# Mutating a nanobody against a DUF3127 domain-containing protein

The target, a DUF3127 domain-containing protein: MNCEAEGKILVALPTTNGQTKTGKDWQKKEFVLETIERFPLRMKFSMISFDGPVEDAPSVDEKVRVRFTVEAREINGKWYNDVRAYQVEKLS

The starting nanobody: EVQLVESGGGLVQPGRSLTLSCAASGFRIGMWLLGWYRQAPGKQRELVAAIYLVQIKYADSVKGRFTISRDNAKNSIYLQMNSLRPEDTALYYCAADFLPYDDSYWGQGTQVTVSS

Modelled complex:
């Protein structure tokens, strides 16, 4: 599933770091995008890097085009969407 | 069921080339962190190369000689090993991680032996 959304970065959430069971460090940054349209909508998405800091992370108030995928996961009978950006393009 | 199946190992002379393949099933590899690891006798398992989206990392000992690649259509990754040396002799494993979760999987390994 390859999806696309355009909007302005409303929130940059705290950065998270961790390590895989295979010993690879990772960094995750999460953002909330608000669409620029008559009835704005909000989408939380993540960016992850496994070798160093997340590159090309947007700042609050930047207008961006986010290309992302969605993969659902089940945890204890509840289903959650993992909204993962694979490209963030700054606009203007 | 998640499975990773390595192939392409063998006995080769120093200076020659070999291509390893890792076929994944039970998941689509596109958003997964995929990597090649190796373990020589009496040594700890070490990362050889890894790929996640546009990010690629190599161990210093293989930079310029080995190339990792990904083919999403074949749901597979590859390791092109050029200018092989006796110290590259090891059991080579494919591994997959779904960041940031603890969904980590290993293949059974394929043997690479570089000897005169």
């Amino acid at each position: 599933m390859n999806c696309e959304a355009e909007g302005k970065i409303l929130v940059a959430l705290p950065t998270t770091n961790g390590q895989t069971k295979t010993g690879k460090d990772w960094q995750k940054k999460e953002f909330v995008l608000e669409t620029i349209e008559r009835f704005p909508l909000r989408m939380k998405f993540s960016m992850i890097s496994f070798d160093g800091p997340v590159e090309d992370a947007p700042s609050v108030d930047e207008k961006v085009r986010v290309r992302f995928t969605v993969e659902a996961r089940e945890i204890n009978g509840k289903w959650y969407n993992d909204v993962r950006a694979y490209q963030v393009e700054k606009l203007s | 069921e998640v499975q990773l199946v390595e192939s392409g190992g063998g006995l080769v002379q120093p200076g020659r080339s070999l291509t390893l393949s890792c076929a994944a099933s039970g998941f689509r590899i596109g958003m997964w962190l995929l990597g090649w690891y190796r373990q020589a006798p009496g040594k700890q398992r070490e990362l050889v190369a890894a790929i996640y989206l546009v990010q690629i990392k190599y161990a210093d000992s293989v930079k310029g000689r080995f190339t990792i690649s990904r083919d999403n259509a074949k749901n597979s990754i590859y390791l092109q090993m050029n200018s092989l040396r006796p110290e590259d002799t090891a059991l080579y494993y494919c591994a997959a991680d779904f960041l940031p979760y603890d969904d980590s999987y290993w293949g059974q390994g394929t043997q690479v032996t570089v000897s005169s």

The site lies mostly on the target's strands. Target W26, I48 and F50 form a hydrophobic patch, met by binder L33, A50, Y52, L99 and P100. The binder's CDR3 also reaches two polar areas, one around target K21 and T22, the other around target E71, R73 and R84.

All structures and binding changes here are computed, not measured. Numbering is sequential along each chain and follows no antibody scheme.

## Step 1: S104E

Computed binding goes down with S104E. This CDR3 serine rests against target K21, so glutamate might seem a natural partner for the lysine. The variant cannot be placed reliably on the target, however, which leaves the cause open.

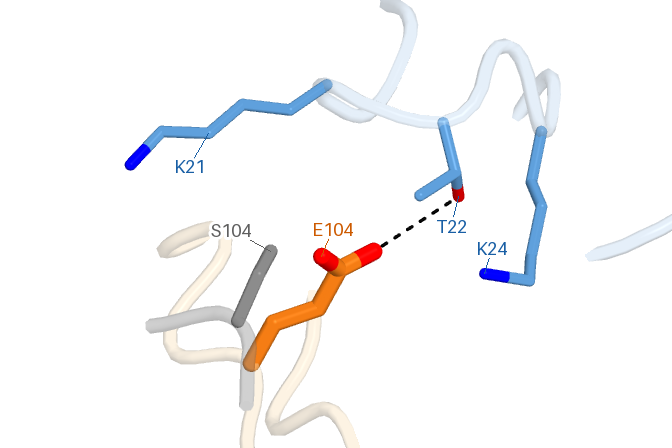
S104E near target K21, T22 and K24, with the old side chain gray, the new one orange and target residues blue. Only one of the repeated predictions is pictured each time, with dashes for its possible hydrogen bonds; the discussion ignores those that don't recur across predictions.

## Step 2: Y52I

Y52I, in CDR2, is predicted to be strongly deleterious. The tyrosine lies against target I48 and F50 and hydrogen-bonds to target R84. Isoleucine branches close to the backbone and may fit poorly, though there is no dependable pose to confirm this.

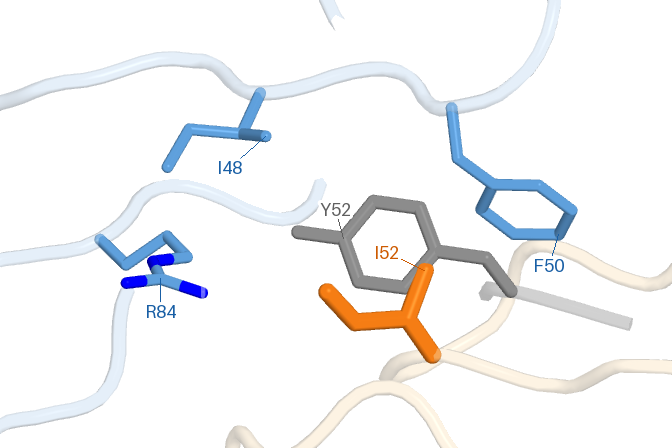
Y52I beside target I48, F50 and R84.

## Step 3: L99I

L99I leaves computed binding about the same. In this CDR3 position, either isomer touches target W26 and I48 and keeps a backbone hydrogen bond to target R84. The patch seems to accept both shapes, and leucine stays.

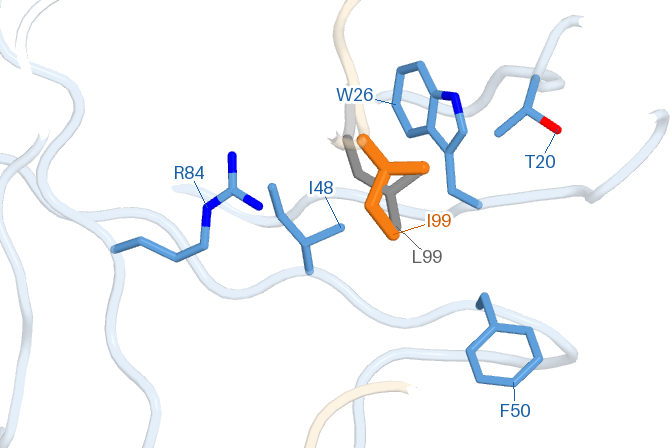
L99I among target W26, I48, F50 and R84.

## Step 4: Y52L

The prediction for Y52L is neutral. Leucine keeps the contact with target F50 but gives up I48 and the hydrogen bond to R84. New contacts elsewhere, binder M31 with target V70 and binder V54 with target Y86, may compensate. Tyrosine is retained, although its hydrogen bond appears dispensable.

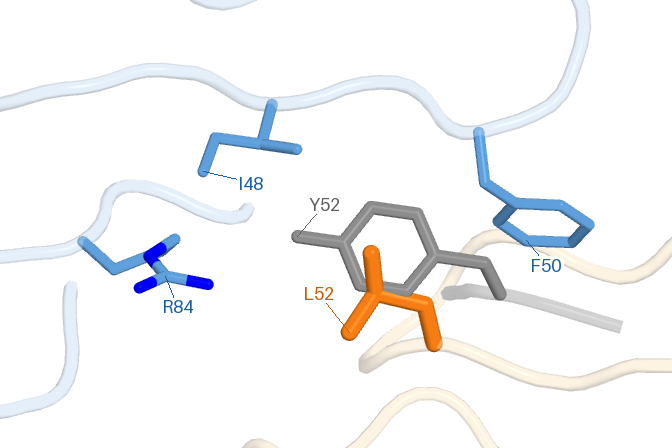
Y52L with target I48, F50 and R84.

## Step 5: F98Y

With F98Y in CDR3, computed binding goes up. The ring still sits against target E71 and R73, and the added hydroxyl donates a hydrogen bond to target D82. Gaining a polar partner without sacrificing packing probably explains the benefit. This becomes the best design so far.

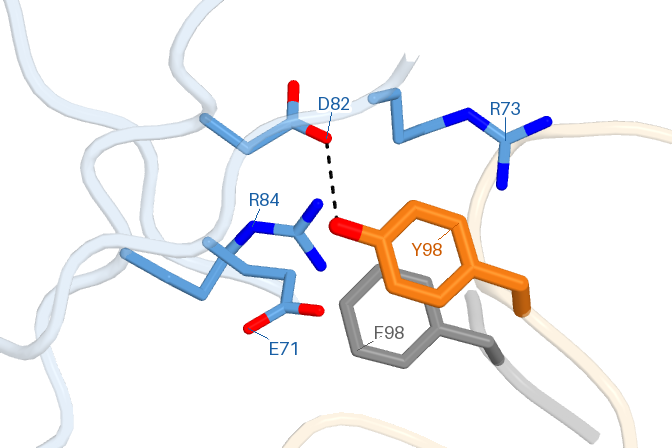
F98Y among target E71, R73, D82 and R84.

## Step 6: Y52V

Adding Y52V to the F98Y design sends computed binding sharply down. Of the tyrosine's target partners, valine reaches only F50. That was also true of the tolerated leucine, so the likelier problem is the beta branching that valine shares with isoleucine.

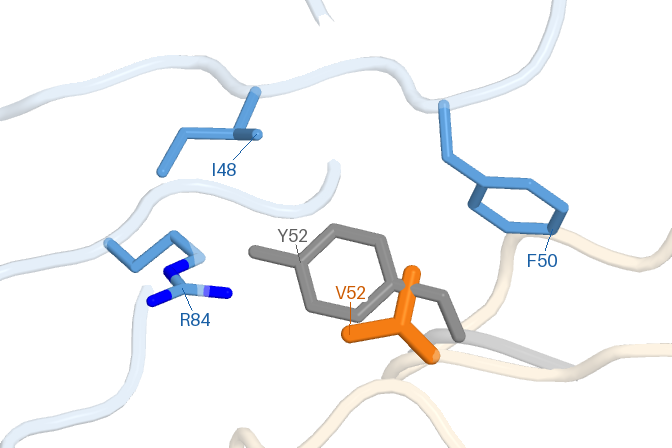
Y52V next to target I48, F50 and R84.

## Step 7: L53K

L53K, in CDR2, is predicted to be highly deleterious. The leucine only grazes target R84, A85 and Y86. Lysine could bring an unwelcome positive charge near that arginine, but this is tentative because the variant has no trustworthy pose.

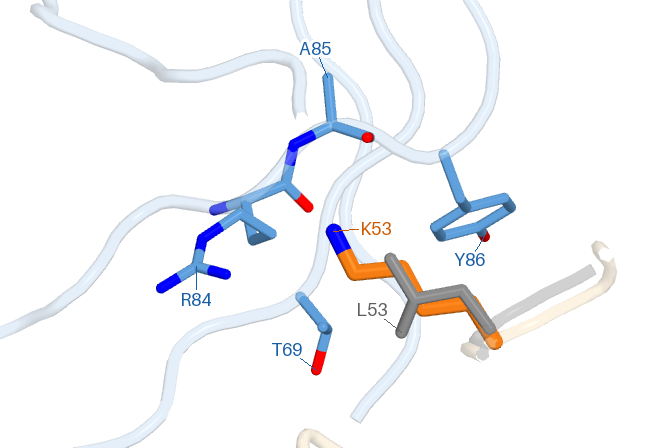
L53K laid onto the earlier design's pose, near target R84, A85 and Y86.

## Step 8: D97E

D97E, in CDR3, is predicted to be beneficial. Both acids hydrogen-bond to target T22 and form a salt bridge with target K24, while the contact with target T20 disappears.

The extra methylene may preserve those polar links while letting the rest of the binder settle: binder M31, Q55 and Y98 gain contacts with target V70, S49 and R84, respectively. The best design so far is now F98Y+D97E.

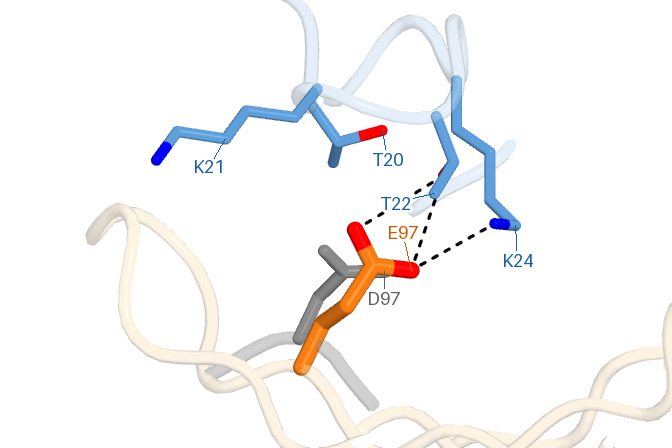
D97E alongside target T20, K21, T22 and K24.

## Step 9: M31E

Computed binding goes down steeply with M31E in CDR1. Methionine lies across target T69, V70, E71 and R84. Glutamate gains a hydrogen bond to T69 and a salt bridge with R84, but also comes close to the target acids E71 and D82. Repulsion and the cost of partly burying a charge plausibly outweigh the new bonds.

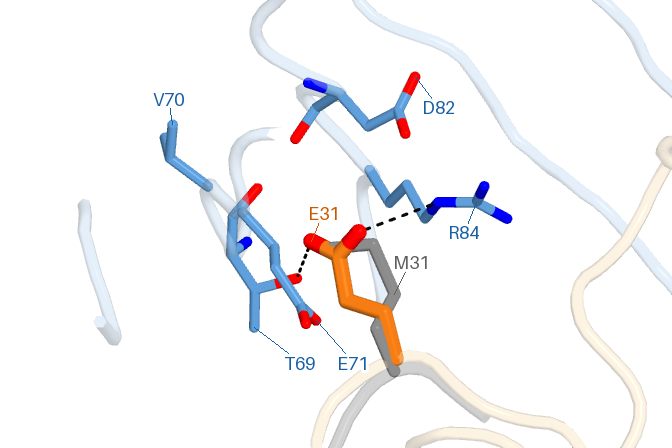
M31E among target T69, V70, E71, D82 and R84.

## Step 10: Q55E

Q55E comes out as strongly deleterious in the prediction. This CDR2 glutamine nestles against target S49 and F50, hydrogen-bonding to the serine and to the F50 backbone. Glutamate keeps all of this, so its contacts do not explain the drop. A negative charge near target D51 is one possible cause.

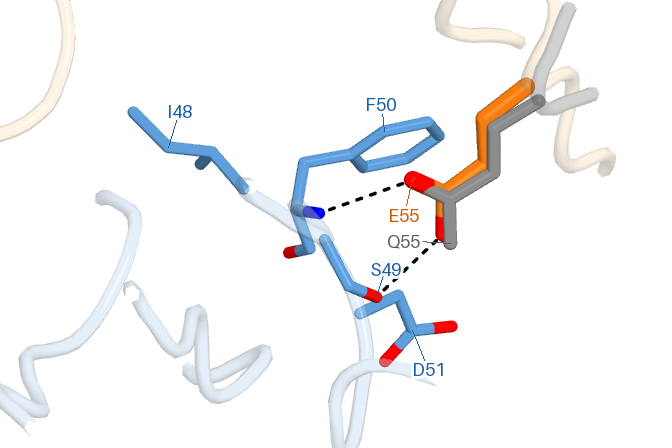
Q55E beside target S49, F50 and D51.

## Step 11: Q55Y

For Q55Y, computed binding goes far down. Tyrosine leaves target S49 and F50 and hydrogen-bonds to the backbone of target Y86 instead. The ring may be too bulky for the glutamine's niche.

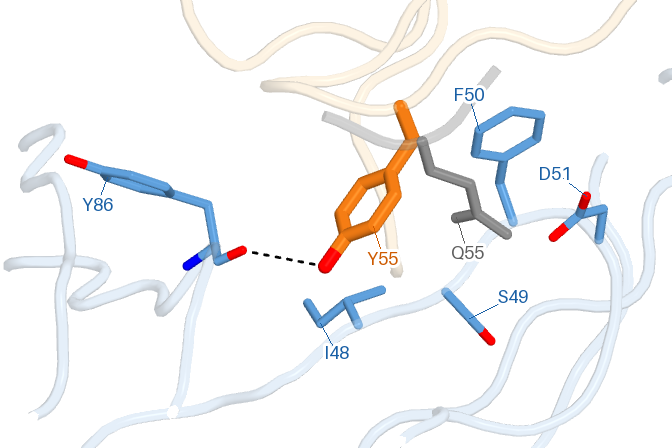
Q55Y with target S49, F50, D51 and Y86.

## Step 12: Q55V

Q55V takes computed binding down by a wide margin. Valine still touches target F50, but the hydrogen bonds to target S49 and the F50 backbone are gone. A short nonpolar side chain seems a poor substitute for the amide.

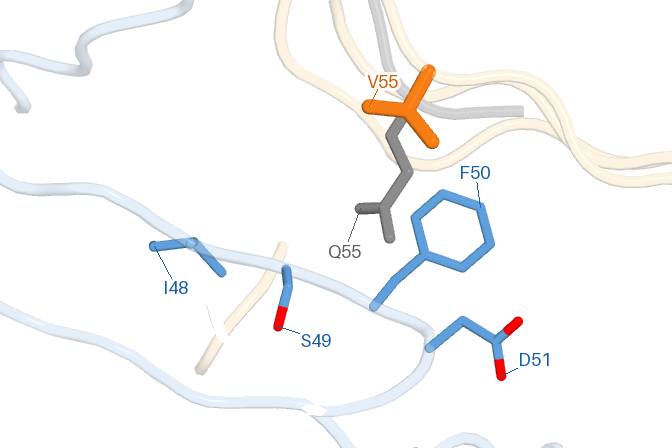
Q55V near target S49, F50 and D51.

## Step 13: Y52A

Y52A is predicted to be deleterious. Alanine retains only target F50, losing I48 and R84, and probably leaves the space underfilled. The penalty is milder than for valine or isoleucine, which fits a dislike of beta branching, although those mutations were made in earlier designs.

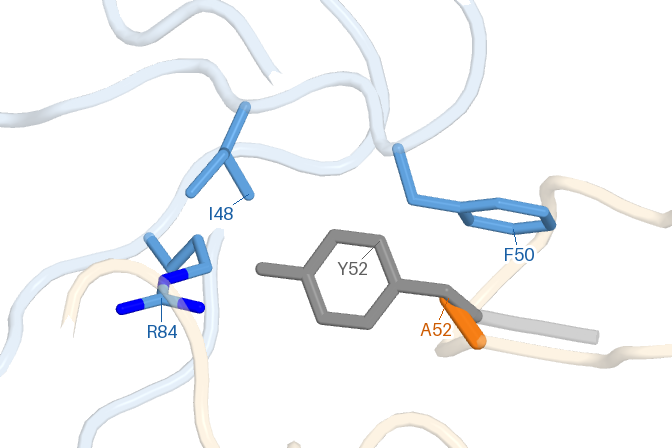
Y52A alongside target I48, F50 and R84.

## Step 14: L53V

With L53V, computed binding goes down markedly. Both residues touch target Y86, so that contact offers no explanation. Nearby, binder V54 loses target Y86, and binder M31 trades target V70 and E71 for Y86. The damage may therefore come from shifting the neighbours.

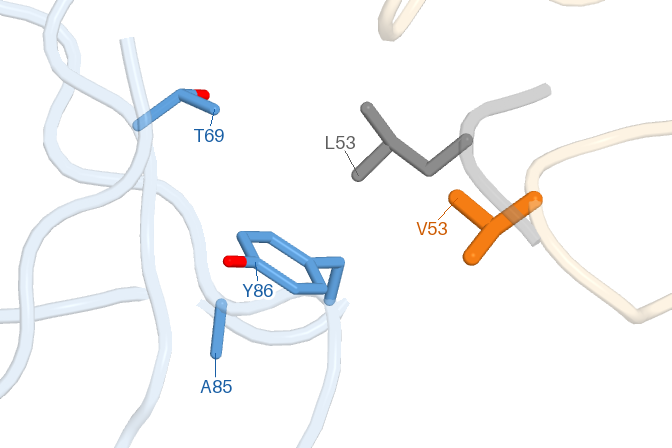
L53V next to target T69, A85 and Y86.

## Step 15: R28N

R28N, in CDR1, is predicted to be neutral and is not carried forward. Arginine merely brushes target E71, and asparagine finds no consistent partner. This peripheral position seems to contribute little.

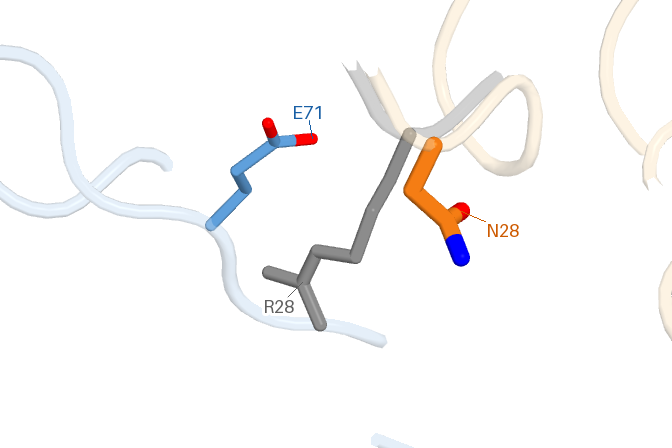
R28N with target E71.

## Step 16: Y98L

Computed binding goes down with Y98L. Leucine still meets target R73, but loses the contact with target R84 and the hydrogen bond to target D82. This supports a role for the tyrosine's hydroxyl, and perhaps for its flat ring against the arginines.

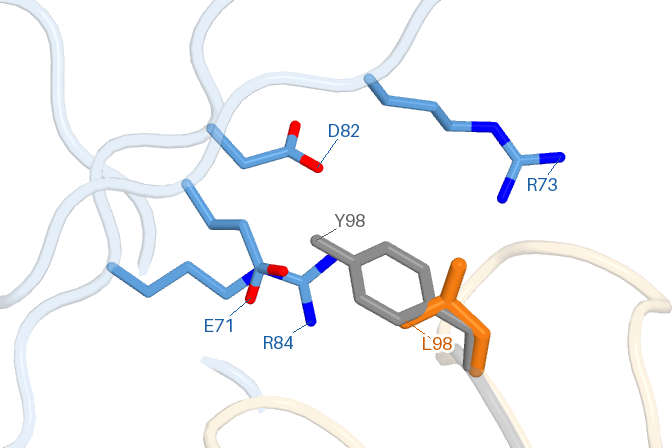
Y98L among target E71, R73, D82 and R84.

## The final design

The best design overall is D97E+F98Y: EVQLVESGGGLVQPGRSLTLSCAASGFRIGMWLLGWYRQAPGKQRELVAAIYLVQIKYADSVKGRFTISRDNAKNSIYLQMNSLRPEDTALYYCAAEYLPYDDSYWGQGTQVTVSS

Its computed binding is far above that of the starting nanobody, and its interface is predicted with moderate confidence.

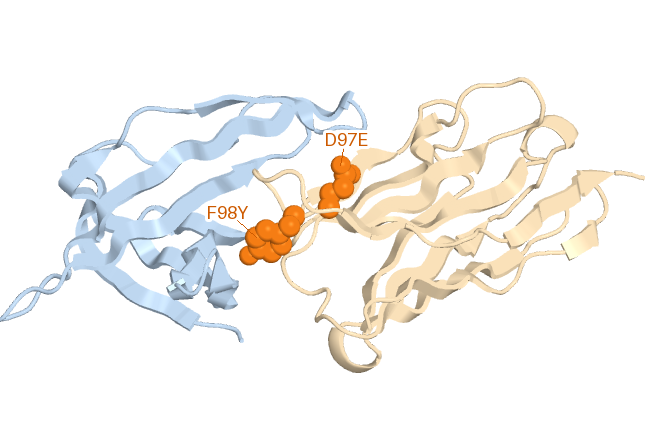
The final complex, with the target pale blue, the binder pale orange and the D97E+F98Y side chains as orange spheres.

## What this target wants from a binder

The predictions favor covering target W26, I48 and F50 with hydrophobic side chains. Binder position 99 takes leucine or isoleucine, while position 52 takes tyrosine or leucine and fares poorly with alanine, valine or isoleucine.

Around that patch, they favor well-placed polar groups on the binder: glutamate at 97 for target T22 and K24, tyrosine at 98 for target D82, and neutral glutamine at 55 for target S49 and the F50 backbone. Binder M31 and L53 are also preferred to the replacements tried.

They disfavor glutamate at binder positions 31, 55 and 104, lysine or valine at 53, tyrosine or valine at 55, and leucine at 98. An opposite charge nearby is not enough to justify a new charged residue. Both predicted gains come from slightly extending a side chain that already sits in a suitable place.